Shaping a helical minibinder against the circadian clock protein KaiB

The site considered here, on the circadian clock protein KaiB from Gemmatimonadota, poses a mixed chemical problem. Its loops present aliphatic side chains and threonine hydroxyls, while the adjoining helices contribute prolines, an arginine and two acidic residues. A binder has to cover the nonpolar surface without leaving polar groups stripped of water and short of partners.

The target sequence, which may be one domain of the protein, is: MDALHLTLYVAGDTPRSRQAMANLERICVEHFGGRAKCATVDVLLDPEVADTERILTTPTLIRESPTPRRRVTGDLSDAQRVLAALGFSPYPSPQNP

The starting minibinder, 63 residues long, is: MSKELKEIEKFFEELEKEYLELSDEEIEDKVKKFIKSLAGKSSSIRVKAIKYKDILLDKKAKQ

The predicted pose of the binder on its target:
């Protein structure tokens, strides 16, 4: 099974950045058993990557693998919304609530 | 201070006058439009606008 690769884009060390990182960690532990490869990129330290990846807001979480790439923005507090946006459904119902 | 930085500061000074009346999504949309107007400026200028937006939203959340 191919590894799940996720990249989280943040802008500096702020409460929003720390909250998003904590929420991503929780999702990875609870949903993926800690097996996801997660990277964090600070666009203030690497501004050109924000242009390359078309980051217009942070936090932005991108699923790099498996393809196709998917993204979600916000603080990642709603794990079910994040998983759905990235193409995962941890529950038996595929219907929109 | 550069001209672009003054534009960012002015944009957020004006936004801060009304931000408590706006949803986070409305603030995000206004900032996205502003960032798009900075096309052709350096990448560092555009990411500073993202940083200012995060600071503003953190400030709003504490109200």
């Amino acid at each position: 099974m191919d590894a799940l690769h996720l990249t989280l884009y943040v802008a500096g060390d702020t409460p929003r950045s720390r909250q998003a990182m904590a929420n991503l960690e929780r999702i990875c532990v609870e949903h993926f058993g800690g097996r996801a490869k997660c990277a964090t990129v600070d666009v203030l330290l690497d501004p050109e990557v924000a242009d390359t990846e078309r980051i217009l807001t942070t936090p932005t979480l991108i699923r790099e693998s498996p393809t196709p790439r998917r993204r979600v923005t916000g603080d990642l507090s709603d794990a079910q919304r994040v998983l759905a946006a990235l193409g995962f459904s941890p529950y038996p119902s595929p219907q929109n609530p | 201070m550069s001209k672009e930085l003054k534009e960012i500061e002015k944009f957020f000074e004006e936004l801060e006058k009304e931000y408590l009346e706006l949803s986070d999504e409305e603030i995000e949309d206004k900032v996205k439009k502003f960032i798009k107007s900075l096309a052709g400026k350096s990448s560092s200028i555009r990411v500073k606008a993202i940083k200012y937006k995060d600071i503003l939203l953190d400030k709003k959340a504490k109200q």

The binder meets KaiB mainly through its third helix, with help from the second. Binder residues I35, V47 and I50 supply nonpolar packing, binder R46 pairs with target D51, and binder E28 and D54 pair with target R16. All structures and changes in binding described here are computed from modelled interfaces, and none is measured. Each round mutates the current lead, meaning the best design so far, and is compared with it.

Round 1 introduces K51Y, which is predicted to stabilize the complex. The original lysine, on the third helix, rests against target L44 alone. Tyrosine keeps that contact and also reaches target A11, G12 and T14. A broad, rigid ring can lie against small residues and exposed backbone, so wider coverage of this loop probably explains the gain, which comes despite the loss of the salt bridge between binder E28 and target R16. The variant becomes the current lead.

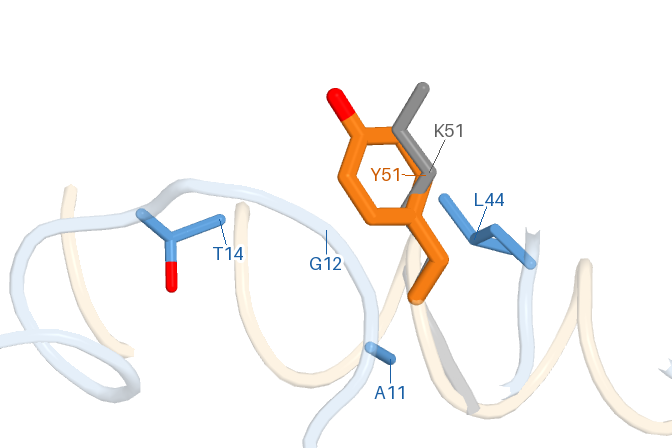
K51Y with the old side chain in gray, the new one in orange, and target A11, G12, T14 and L44 in blue. These views use one predicted model apiece and draw its polar contacts as dashes; the description keeps to bonds found in a majority of the models.

In round 2, D24E/I50K/Y51R/I55F is predicted to be severely damaging. No reliable binding pose emerges, so only the former contacts can guide an explanation. Binder I50 lay against target L56, T57 and T58, where a lysine would bring charge onto a partly nonpolar surface, and Y51R removes the newly gained ring. Binder D24 and I55 only grazed the target, making them weaker suspects, although the four effects cannot be separated. The lead is unchanged.

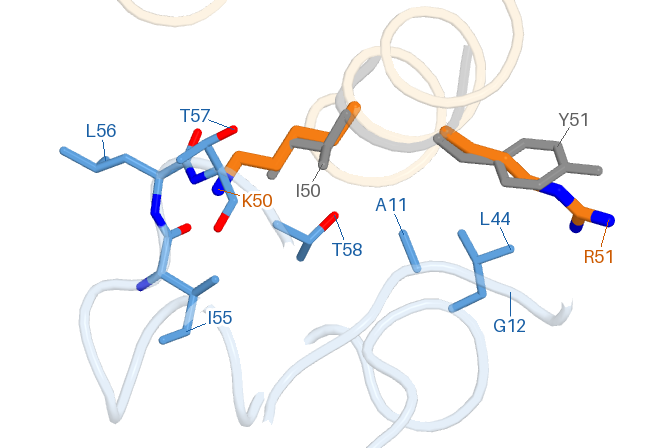
Y51R and I50K laid onto the earlier design's pose, with target A11, G12, L44 and I55 through T58.

Round 3 tests V47A, and this mutation is predicted to be advantageous. The valine, on the third helix, touches target V43, L44 and P47, whereas alanine touches only V43 and L44. Elsewhere, binder I35 gains packing against target L56, binder S43 exchanges its hydrogen bond to target D51 for packing, and binder D58 stops packing against target R16. The smaller side chain may let the helix settle more comfortably, and alanine also favors helical structure more than the beta-branched valine does. The lead now carries K51Y/V47A.

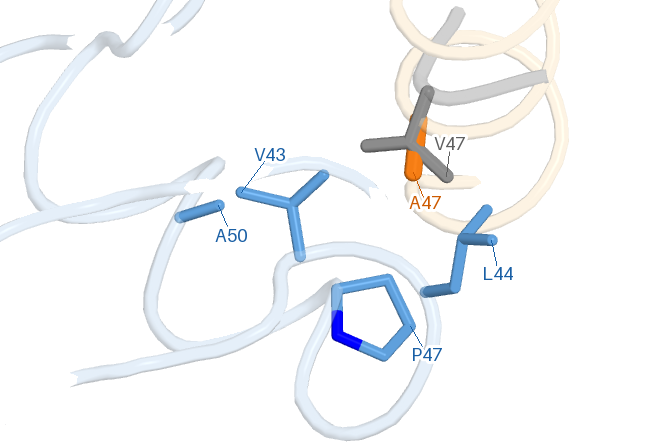
V47A beside target V43, L44, P47 and A50.

The round 4 combination, I35M/R46G/I50A/D58Q, is predicted to destabilize the complex greatly, and it is discarded. The variant has no dependable placement on KaiB. In the lead, binder R46 and D58 form salt bridges with target D51 and R16 respectively, while binder I35 and I50 both contact target L56. The mutations remove both charges, shorten the side chain at position 50 and put a flexible glycine into the third helix. Any of these could contribute.

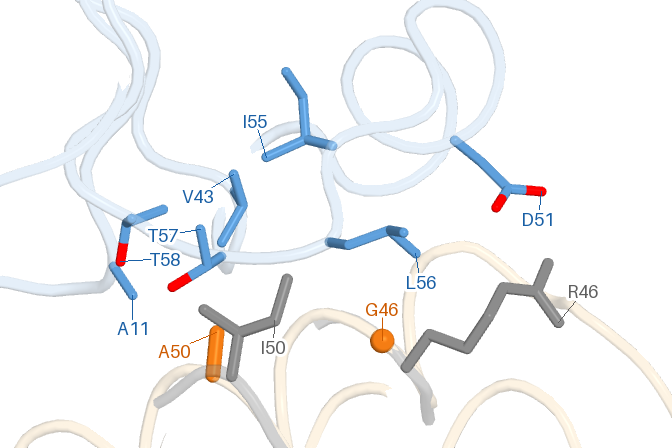
I50A and R46G superimposed on the earlier design's pose, with target A11, V43, D51 and I55 through T58.

Round 5 brings S44R/A47L/I55K/D58E, all on the third helix, and is predicted to be strongly damaging. Its bound arrangement is uncertain. Binder A47 had fitted against target V43 and L44, and since trimming valine helped there, crowding by leucine is a plausible cause. The accompanying mutations prevent a firm conclusion, particularly D58E, which lengthens a salt-bridge partner of target R16. None is kept.

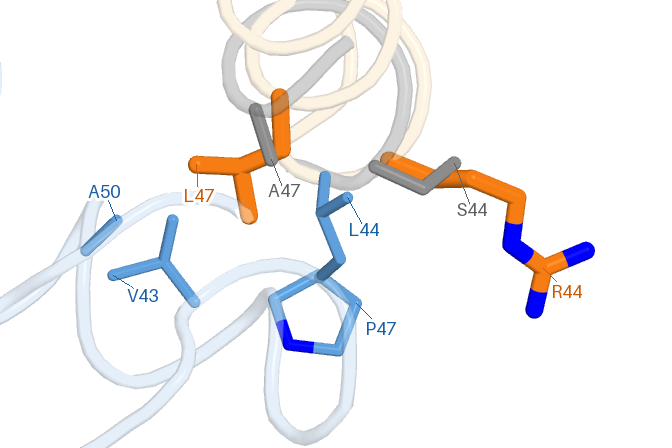
A47L and S44R with target V43, L44, P47 and A50.

K36R, in round 6, is predicted to be tolerated, with essentially no change in binding. On the second helix, lysine and arginine alike only brush target L56. Exchanging one long cation for another at the rim leaves the interface chemistry much as it was, and the lead retains its lysine.

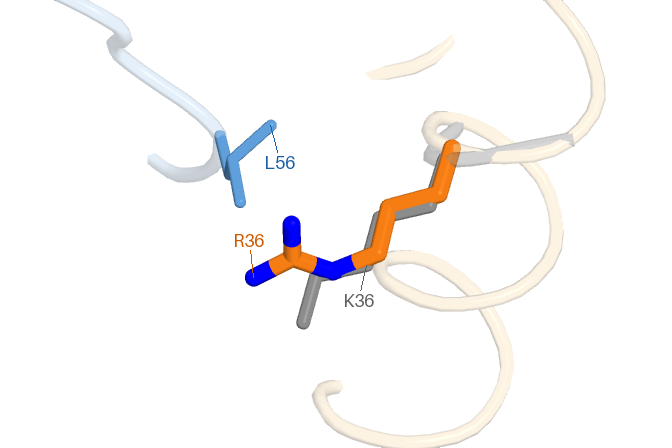
K36R near target L56.

Round 7 makes the single mutation E28R, which is predicted to destabilize the complex severely. The glutamate, on the second helix, forms a hydrogen bond with target T57. Arginine loses this bond and places a positive charge close to target R16. Repulsion and the missing bond probably act together, suggesting that the charge here matters even though the original salt bridge disappeared in round 1. Glutamate stays.

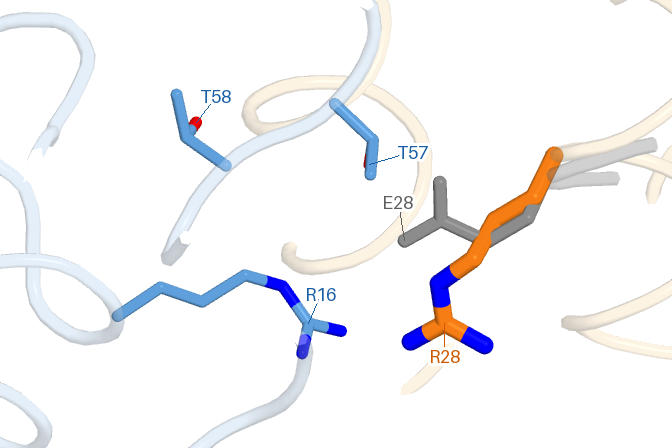
E28R with target R16, T57 and T58.

In round 8, I8V/E21K/K36R/S42P is predicted to stabilize the complex. The contacts do not explain why. Binder positions 8 and 21, on the first helix, and 42, in a loop, have no persistent contact with KaiB before or after, and position 36 still only skims target L56. Proline might stiffen the loop leading into the third helix, but that is conjecture, and the only mutation tested alone, K36R, was neutral. All four join K51Y/V47A in the current lead.

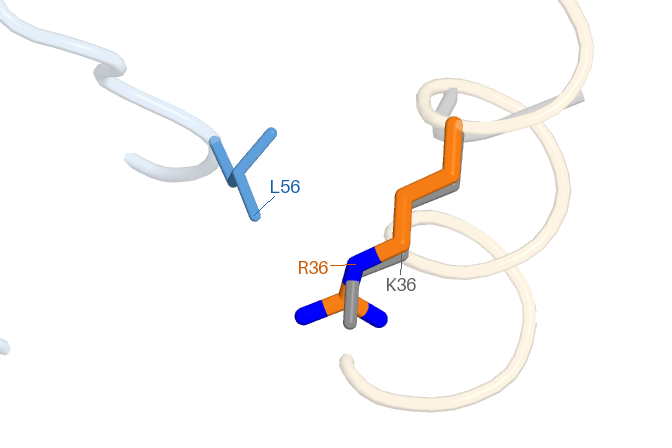
K36R, one of this round's mutations, beside target L56.

Round 9 tries S43K/S44M/A47W/I50Y, a set predicted to be highly damaging. No convincing complex is found. In the lead, binder S43 and S44 sit against target P47, binder A47 against target V43, and binder I50 along target I55 through T58. Every replacement is larger, and together they probably hold the third helix away from the surface. This fits a preference for a small residue at position 47 without proving it. The lead stands.

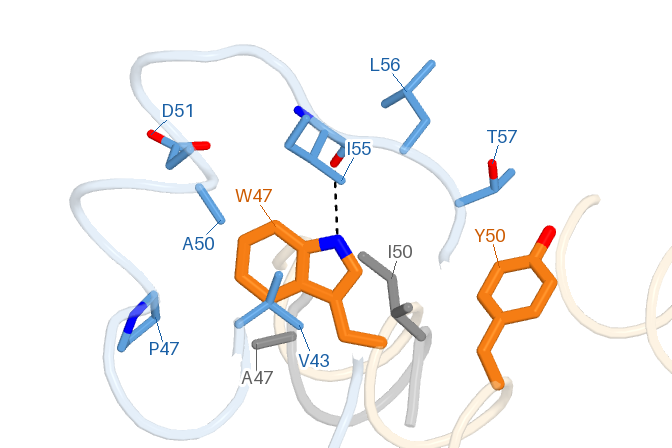
A47W and I50Y with target V43, P47, A50, D51, I55, L56 and T57.

For K48L in round 10, the predicted effect is neutral. The lysine, on the third helix, lies against target L44, while leucine makes only glancing contact. Lysine has a long hydrocarbon stem of its own, so a more hydrophobic replacement need not pack better. The mutation is not adopted.

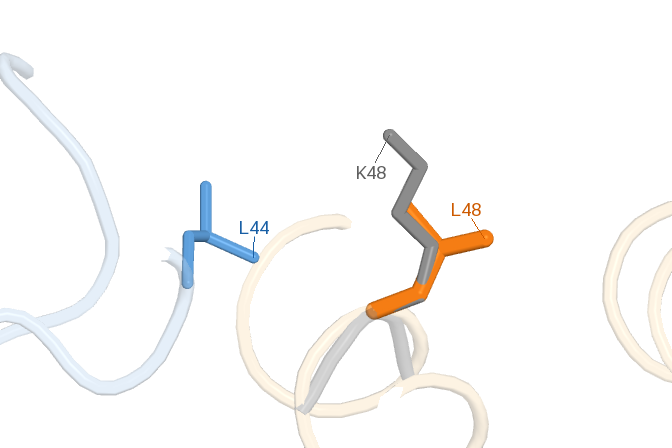
K48L next to target L44.

Round 11 substitutes L57M and is predicted to leave stability about the same. Both residues, late in the third helix, lean on target R16 and form a hydrogen bond to it through their backbone. That bond needs no particular side chain, and methionine apparently offers comparable nonpolar surface. Leucine remains in the lead.

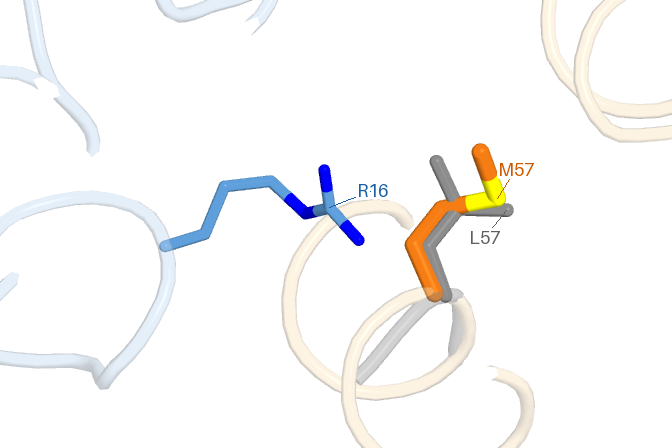
L57M alongside target R16.

S44I, tested in round 12, is predicted to be tolerated without benefit. Serine near the start of the third helix contacts target P47, and isoleucine extends that contact to target L44. The added packing yields no evident advantage, a reminder that a new contact does not guarantee a better design. The lead keeps serine.

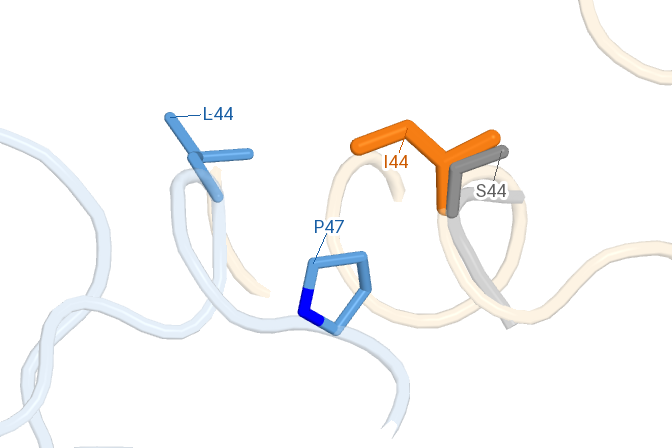
S44I with target L44 and P47.

In round 13, Y52E is predicted to have little effect on binding. Although this position adjoins binder Y51, neither tyrosine nor glutamate engages the target consistently. Successive side chains in a helix point about 100 degrees apart, so neighbors can have quite different roles. The mutation is not carried forward.

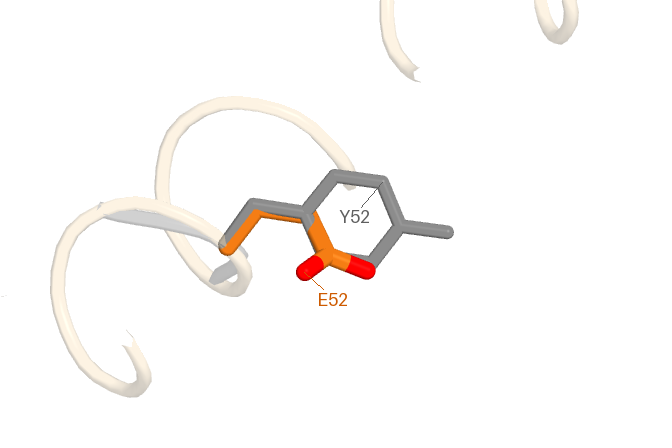
Y52E, with no target residue close enough to be drawn.

Round 14 examines E28Y, which is predicted to destabilize the complex. Tyrosine rests against target T57 in place of the glutamate's hydrogen bond, and binder K32 shifts its packing from target T57 to L56. Ring contact seems a poor substitute for the carboxylate interaction. The penalty is smaller than for E28R, consistent with losing the bond without also repelling target R16. The lead is retained.

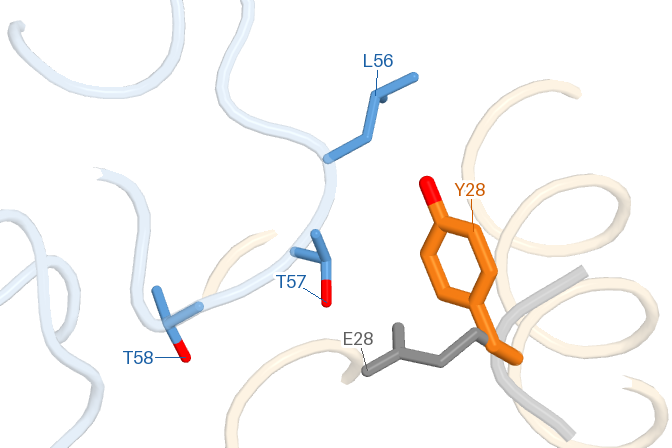
E28Y near target L56, T57 and T58.

E28Q/K32W/S43D/S44F, in round 15, is predicted to be severely damaging and is set aside. On the second helix, Q28 makes no lasting target contact and W32 only grazes target L56, so both positions give up their contacts with target T57. Binder D43 and F44 keep the partners the serines had, although D43 now puts an acid against target E48 and D51. Binder I50 also loses contact with target I55. A loosened hold on this loop and charge repulsion are both plausible causes.

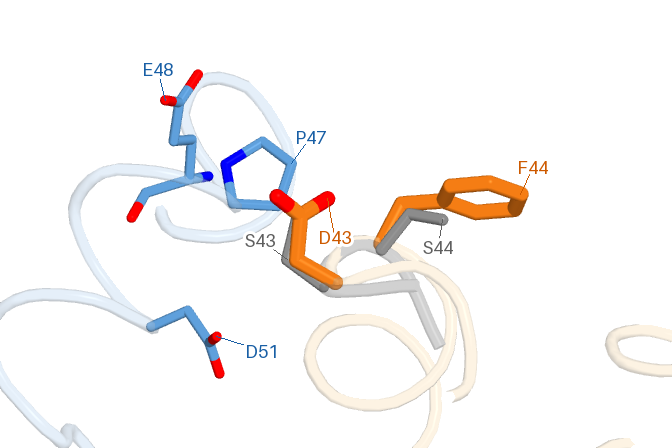
S43D and S44F with target P47, E48 and D51.

Round 16 introduces Y52R, which is predicted to be neutral. Arginine, like the tyrosine it replaces, has no sustained contact with KaiB. With either charge tolerated, this third-helix position appears to contribute little to recognition. The lead does not change.

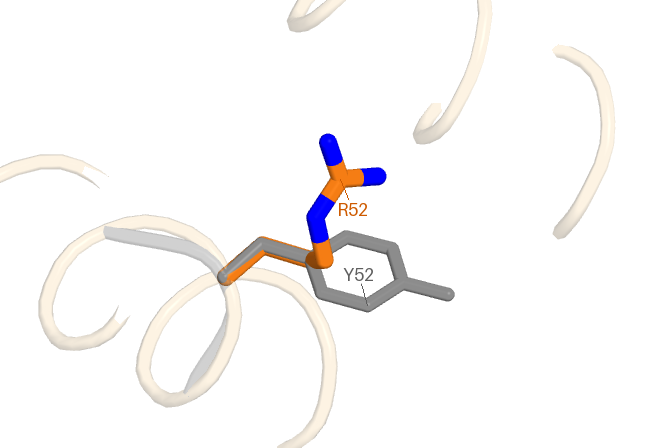
Y52R, with no target residue near enough to appear.

In round 17, R46H/K48A/Y51F/D58R is predicted to destabilize the complex greatly. No trustworthy pose is obtained. Histidine, shorter and mostly uncharged, is unlikely to preserve the salt bridge from binder R46 to target D51, and D58R turns a partner of target R16 into a like charge. K48A shortens a side chain that touched target L44, while Y51F keeps the ring but drops its hydroxyl. The charge changes are the likeliest causes, though neither is isolated, and the set is rejected.

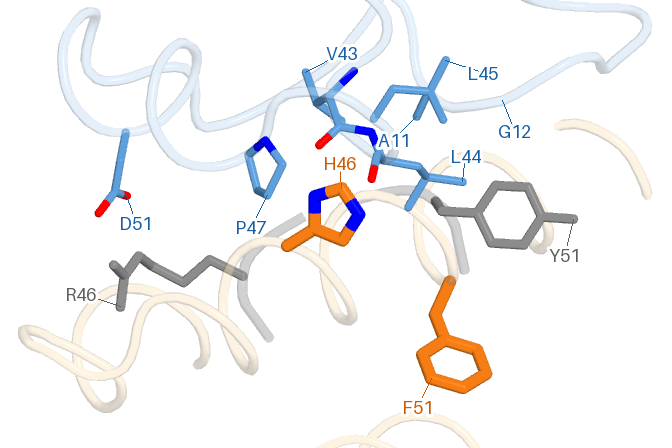
Y51F and R46H placed on the earlier design's pose, with target A11, G12, V43, L44, L45, P47 and D51.

Round 18 tests S44E, and the mutation is predicted to be tolerated, with no clear gain. Glutamate contacts target P47 just as serine does. Since serine, isoleucine and glutamate fare alike, this position is probably exposed enough to accommodate varied chemistry. Serine is kept.

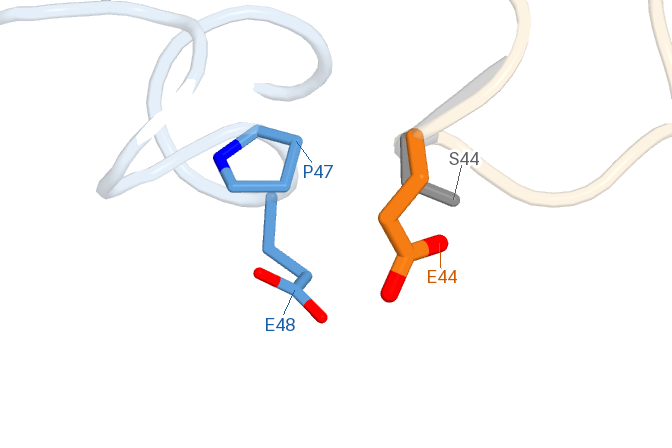
S44E beside target P47 and E48.

The best design overall is the lead established in round 8, carrying I8V/E21K/K36R/S42P/V47A/K51Y. It is predicted to form a far more favorable complex than the starting design, and its interface is modelled with confidence.

Its sequence is: MSKELKEVEKFFEELEKEYLKLSDEEIEDKVKKFIRSLAGKPSSIRAKAIYYKDILLDKKAKQ

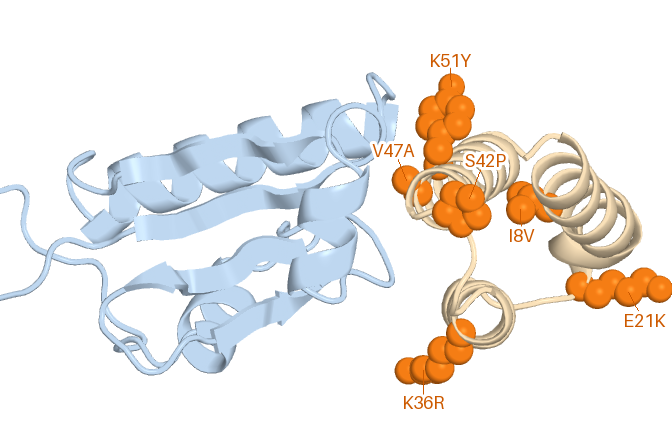
The whole final complex, with the target in pale blue, the binder in pale orange and the side chains that differ from the start as orange spheres.

Against this KaiB site, the predictions favor a closely seated helix with a nonpolar center. The clearest preferences are for tyrosine at binder position 51, spanning target A11, G12, T14 and L44, and a small residue such as alanine at position 47, facing target V43. Binder I50 and I35 add aliphatic packing around target L56, although their importance is inferred only from contacts and combined mutations.

Around that center, the predictions favor complementary polar groups. Glutamate at binder position 28, bonded to target T57, is supported by single mutations. The modelled interface also pairs binder R46 with target D51 and binder D58 with target R16, while binder K53 and D54, never varied, provide hydrogen bonds to the loop bearing target T57 and T58. Binder positions 36, 44, 48, 52 and 57 accept the single substitutions tried. The predictions argue against replacing binder E28, above all with a positive charge near target R16, and, less directly, against bulk at position 47, replacement of binder I50 and loss of the flanking salt bridges.